# Side-chain substitutions in a minibinder for a Pseudomonas DUF2591 protein

The target is a DUF2591 domain-containing protein from Pseudomonas, possibly represented here by a single domain.

Target sequence: MSDRELLALAAKALDDPKLFANTTGGPWQYWIGFCEEMQCDVTRLWNPLEDDGDALRLANSVRLTIYHADLAVVVKHKQYSWEWLGEMVPEDGGDRNAAARRAIVRAAAEIGKSMQEKH

The binder is a helical miniprotein of 92 residues.

Starting sequence: MSEKLKKLMRNLAVLLLAVFDALGQPKEAKAMYELIKAINNDEMSAEKIIETLKEYFDKAEKAYYPQMDEEAKILYESAKEALKHVLEEAAS

The site on the target combines strand residues, including Tyr67, Val74, Gly86 and Met88, with loop residues such as Leu71, Trp82, Trp84 and Glu91. The binder meets it with helices 1, 2 and 4.

All structures here are modeled, and the effects on binding are computed estimates that no experiment has tested. Each mutant is compared with the template, the best design up to that point.

## 1. Tyrosine in place of Ala18

The predicted verdict on tyrosine in place of Ala18 is a loss. The alanine, on helix 1, rests against the target's Tyr67 and Val74. The mutant has no reliable modeled pose, but a ring is plausibly too large for this space.

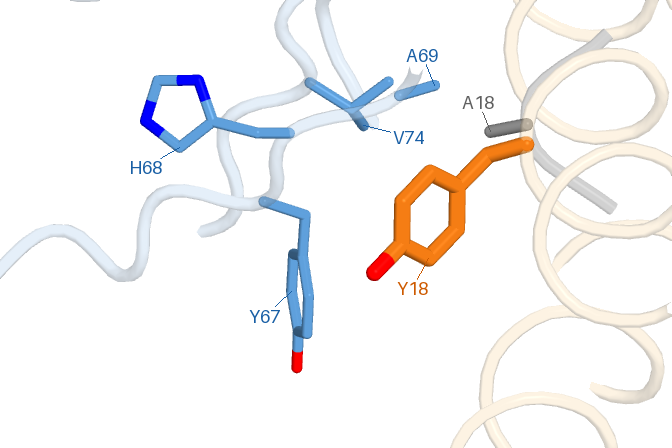
Tyrosine (orange) in place of Ala18 (gray), with the target's Tyr67, His68, Ala69 and Val74 (blue). The close-ups each come from a single predicted structure, whose polar contacts are dashed; the description keeps to bonds found in a majority of the models.

## 2. Lysine in place of Leu15

Lysine in place of Leu15 severely compromises predicted affinity. This helix 1 leucine lies against the target's Trp84. The mutant cannot be placed with confidence; trading a greasy contact for a charge is the likely cost.

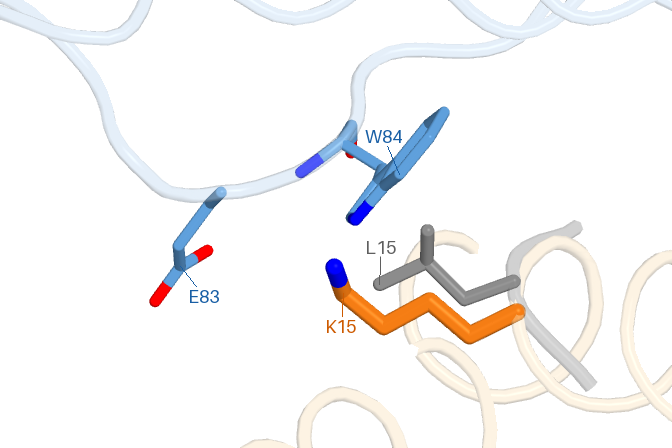
Lysine in place of Leu15, with the target's Glu83 and Trp84.

## 3. Glutamate in place of Ala18

Relative to the template, glutamate in place of Ala18 weakens the predicted interaction. No dependable pose emerges. Where alanine meets the target's Tyr67 and Val74, glutamate would probably be crowded and its charge poorly solvated.

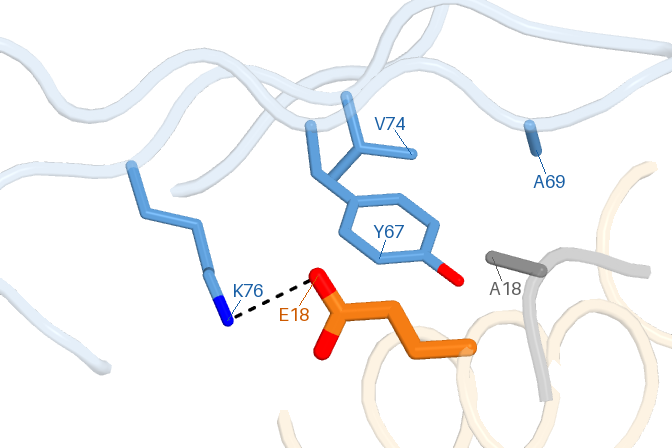
Glutamate in place of Ala18, with the target's Tyr67, Ala69, Val74 and Lys76.

## 4. Aspartate in place of Glu71

The computed binding call for aspartate in place of Glu71 is a gain. The glutamate, on helix 4, leans on the target's Tyr67, while the shorter aspartate makes no lasting contact.

Elsewhere, binder Tyr33 gains a hydrogen bond to the backbone of target Val89, and binder Lys37 reaches target Met88. Binder Asn11 and Ser78 stop packing against target Leu85 and Trp84, respectively. The benefit may come from this resettling, since the aspartate's own contacts do not explain it. This mutant becomes the template.

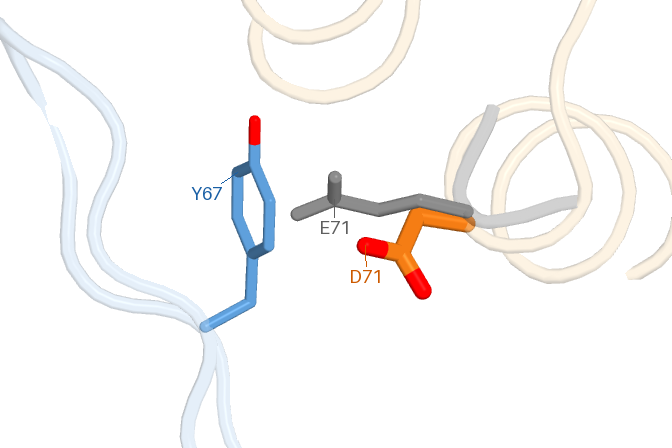
Aspartate in place of Glu71, with the target's Tyr67.

## 5. Leucine in place of Asn11

For leucine in place of Asn11, the predicted verdict is a gain. The asparagine, on helix 1, hydrogen-bonds to the backbone of the target's Trp84. Leucine gives that up and nestles against both Trp82 and Trp84, while binder Lys37 gains a salt bridge to target Glu91. Covering these broad aromatic surfaces appears to be worth more than the polar bond. The leucine is carried forward.

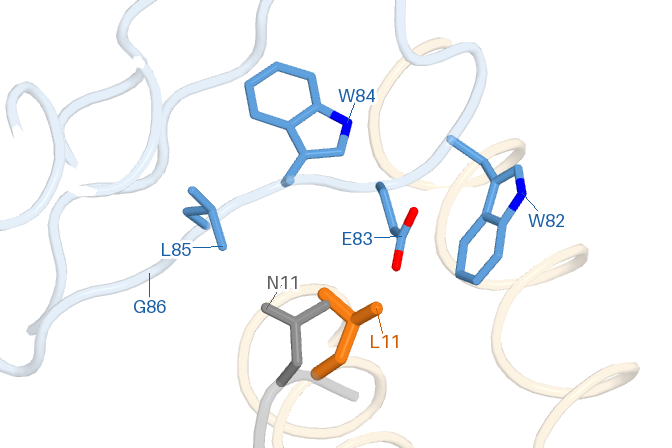
Leucine in place of Asn11, with the target's Trp82, Glu83, Trp84, Leu85 and Gly86.

## 6. Tyrosine in place of His85

Tyrosine in place of His85 sharply reduces predicted affinity. Both rings pack against the target's Trp82 from helix 4, so the contacts leave the loss unexplained.

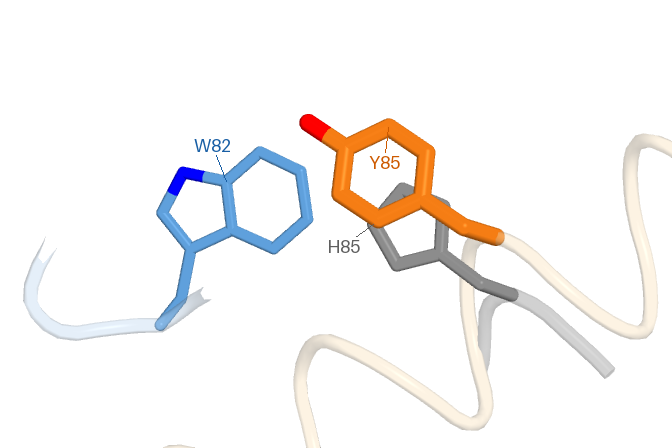
Tyrosine in place of His85, with the target's Trp82.

## 7. Threonine in place of Ala22

Threonine in place of Ala22 makes the modeled interaction much weaker than the template's. The backbone of this helix 1 alanine hydrogen-bonds to the target's Tyr67, implying a close approach. The mutant's pose is uncertain, but threonine branches right beside the backbone and may crowd that contact or strain the helix.

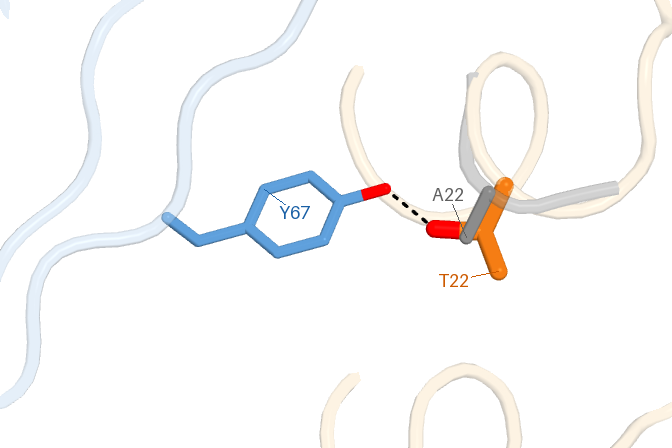
Threonine in place of Ala22, with the target's Tyr67.

## 8. Isoleucine in place of His85

The binding prediction for isoleucine in place of His85 is a large loss. Isoleucine still meets the target's Trp82, so again the contacts offer no explanation. Being nonpolar is apparently not enough here.

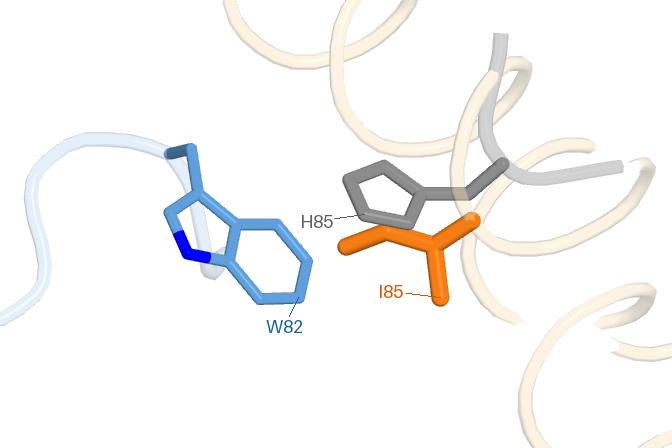
Isoleucine in place of His85, with the target's Trp82.

## 9. Arginine in place of Ala29

Arginine in place of Ala29 draws a predicted verdict of heavy loss. The alanine, on helix 2, has no persistent target contact, and the mutant lacks a trustworthy pose. A long, charged side chain might disturb nearby packing, but the contacts cannot tell us.

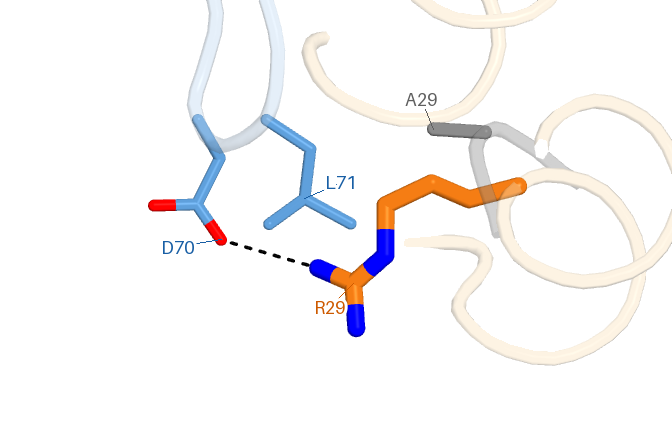
Arginine in place of Ala29, with the target's Asp70 and Leu71.

## 10. Lysine in place of His85

Lysine in place of His85 lowers predicted affinity. Whereas histidine sits against the target's Trp82, lysine only grazes Trp82 and Glu83, and binder Ser78 loses its Trp82 contact too. Looser packing may contribute, yet tyrosine and isoleucine keep their contact and fare worse. Something particular to histidine, perhaps its compact, polar ring, seems to suit this spot.

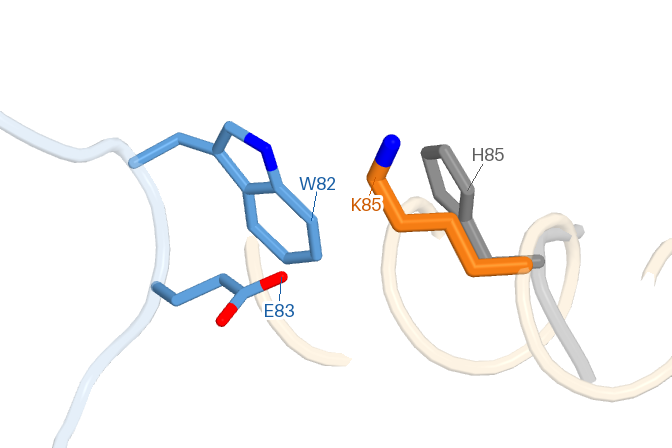
Lysine in place of His85, with the target's Trp82 and Glu83.

## 11. Valine in place of Leu8

Compared with the template, valine in place of Leu8 leaves the predicted interaction far weaker. The leucine, on helix 1, only brushes the target's Trp82, and the mutant has no convincing pose. So light a contact hardly explains the loss; valine's shorter reach and poorer helix propensity may both matter.

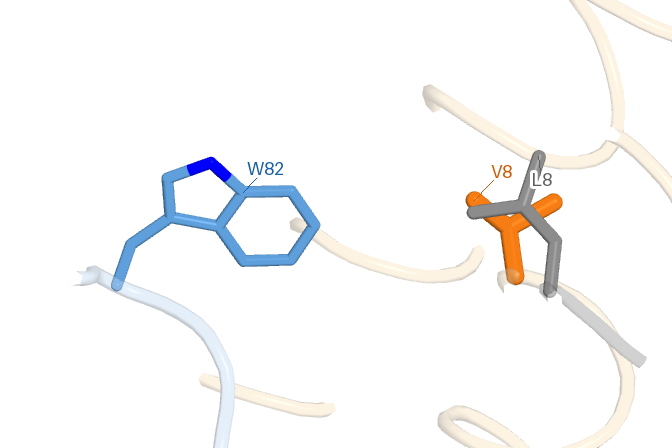
Valine in place of Leu8, with the target's Trp82.

## 12. Phenylalanine in place of Tyr33

The computed call for phenylalanine in place of Tyr33 is a large loss of binding. Both rings pack from helix 2 against the target's Leu71, Met88 and Glu91. Without the hydroxyl, however, the hydrogen bond to the backbone of target Val89 disappears, and binder Lys37 loses its salt bridge to Glu91. That polar group probably anchors this side of the interface.

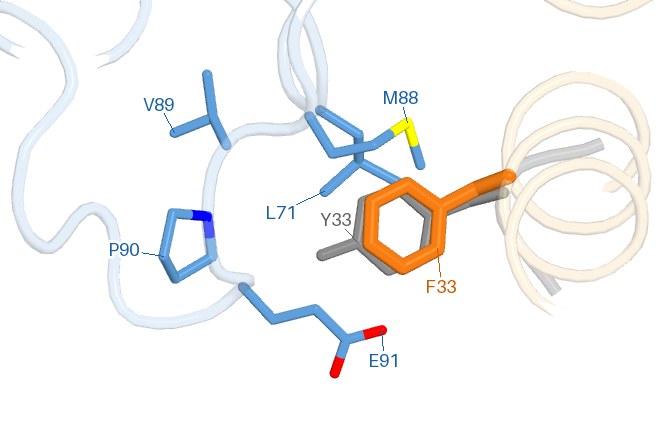
Phenylalanine in place of Tyr33, with the target's Leu71, Met88, Val89, Pro90 and Glu91.

## 13. Isoleucine in place of Ser78

For isoleucine in place of Ser78, the modeled verdict is a large loss. This helix 4 serine tucks against the target's Trp82 and hydrogen-bonds to Trp84. The mutant's placement is unresolved, but isoleucine has no hydroxyl for that bond and is probably too bulky.

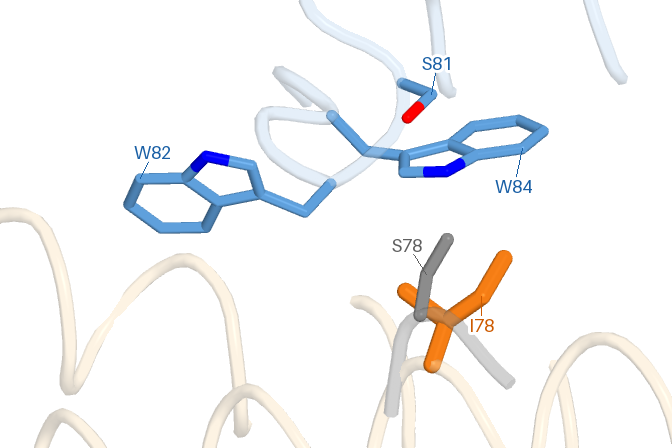
Isoleucine in place of Ser78, with the target's Ser81, Trp82 and Trp84.

## 14. Phenylalanine in place of Val14

Phenylalanine in place of Val14 greatly boosts predicted affinity. From helix 1, valine reaches the target's Val74 and Gly86. The ring keeps those contacts and extends across Ala72, Glu87 and Met88. Glycine has no side chain, so Gly86 likely leaves a hollow on the strands that phenylalanine fills better.

Binder Leu8 also settles against target Trp82, and binder Leu11 against target Glu83. This mutant becomes the template.

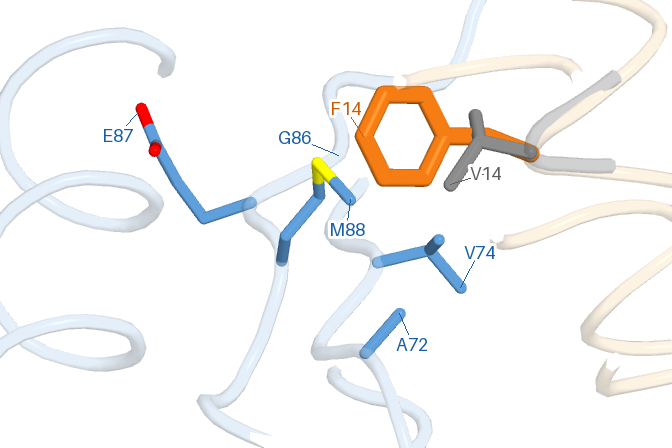
Phenylalanine in place of Val14, with the target's Ala72, Val74, Gly86, Glu87 and Met88.

## 15. Lysine in place of Met68

Relative to the template, lysine in place of Met68 makes the predicted interaction neither stronger nor weaker. Neither side chain holds a target contact from this binder loop, which may explain the tolerance. Binder Ile74 picks up a contact with target Trp84 without evident benefit, and the template keeps methionine.

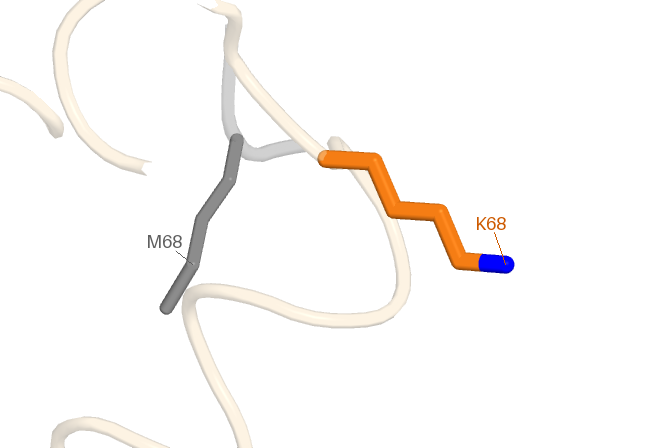
Lysine in place of Met68, with no target residue near enough to draw.

## 16. Lysine in place of Phe14

The binding prediction for lysine in place of Phe14 is a steep loss, and no credible pose is found. The ring's broad contact with the target's strands, from Ala72 to Met88, would pass to a thin, charged chain. Together with valine, this suggests that the position needs nonpolar bulk.

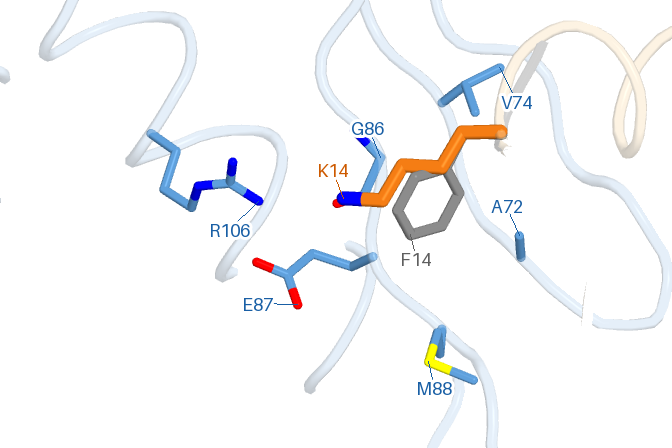
Lysine in place of Phe14, laid onto the template's pose, with the target's Ala72, Val74, Gly86, Glu87, Met88 and Arg106.

## 17. Leucine in place of Ala18

The predicted verdict on leucine in place of Ala18 is a large loss. Alanine contacts the target's Tyr67 in this template, whereas leucine meets Val74. Binder Leu8 loses target Trp82, and binder Leu11 loses both Trp82 and Trp84, as though helix 1 were levered away. Since aromatic, acidic and aliphatic replacements all fare worse, size is the likeliest common cause.

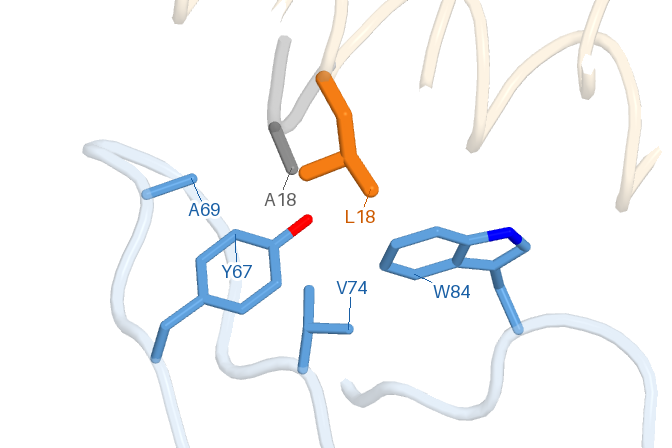
Leucine in place of Ala18, with the target's Tyr67, Ala69, Val74 and Trp84.

## 18. Tryptophan in place of Tyr33

Tryptophan in place of Tyr33 leaves predicted affinity about the same. Like tyrosine, it packs against the target's Leu71, Met88 and Glu91 and hydrogen-bonds to the Val89 backbone. Its packing shifts from Val89 to Pro90, and it also bonds to the Leu71 backbone. Tryptophan's ring NH can donate a hydrogen bond, which plausibly explains why it is tolerated and phenylalanine is not. The template keeps tyrosine.

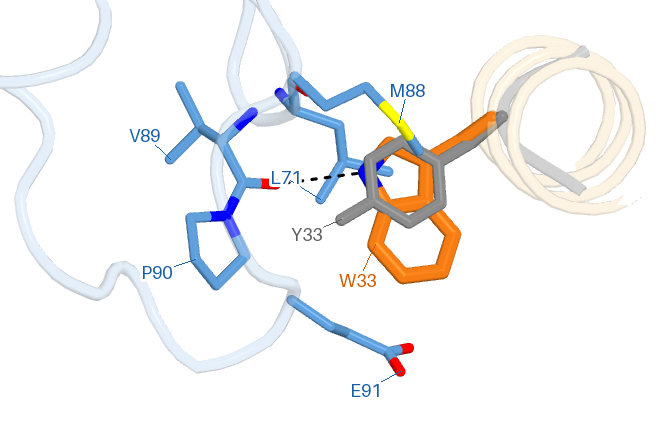
Tryptophan in place of Tyr33, with the target's Leu71, Met88, Val89, Pro90 and Glu91.

## What this target wants from a binder

The best design is mutant 14, which carries leucine in place of Asn11, phenylalanine in place of Val14 and aspartate in place of Glu71. Its interface is modeled with confidence, and it is predicted to bind far better than the starting design.

Final sequence: MSEKLKKLMRLLAFLLLAVFDALGQPKEAKAMYELIKAINNDEMSAEKIIETLKEYFDKAEKAYYPQMDEDAKILYESAKEALKHVLEEAAS

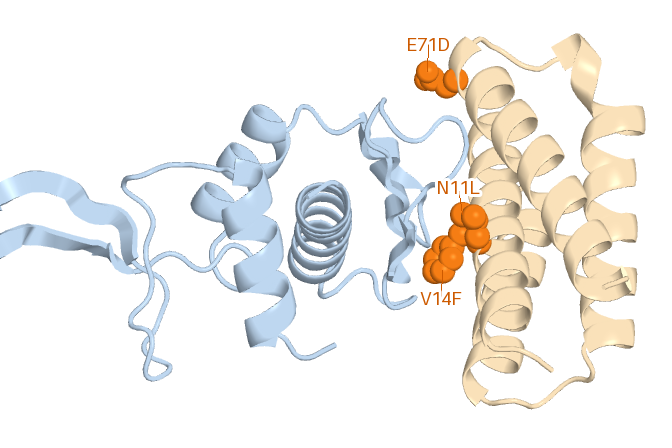
The final complex, with the target pale blue, the binder pale orange and the substituted side chains as orange spheres.

The predictions favor a nonpolar face on helix 1. Binder Phe14 covers the strands around target Gly86, while leucines at binder positions 8, 11 and 15 cover the loop bearing target Trp82 and Trp84. Binder positions 18 and 22, beside target Tyr67, do best as alanine, as does position 29.

Polar groups are favored at particular spots. Binder position 33 suits an aromatic ring that can hydrogen-bond to the backbone of target Val89. Nearby, binder Lys30 and Lys37 pair with target Glu91, though neither is varied here. On binder helix 4, the predictions prefer a small hydrogen-bonding serine at 78, histidine at 85 and the shorter acid at 71.

They argue against lysine at binder positions 14 and 15, added bulk at 18, 22, 29 and 78, a shortened Leu8, and a ring at 33 that cannot donate a hydrogen bond.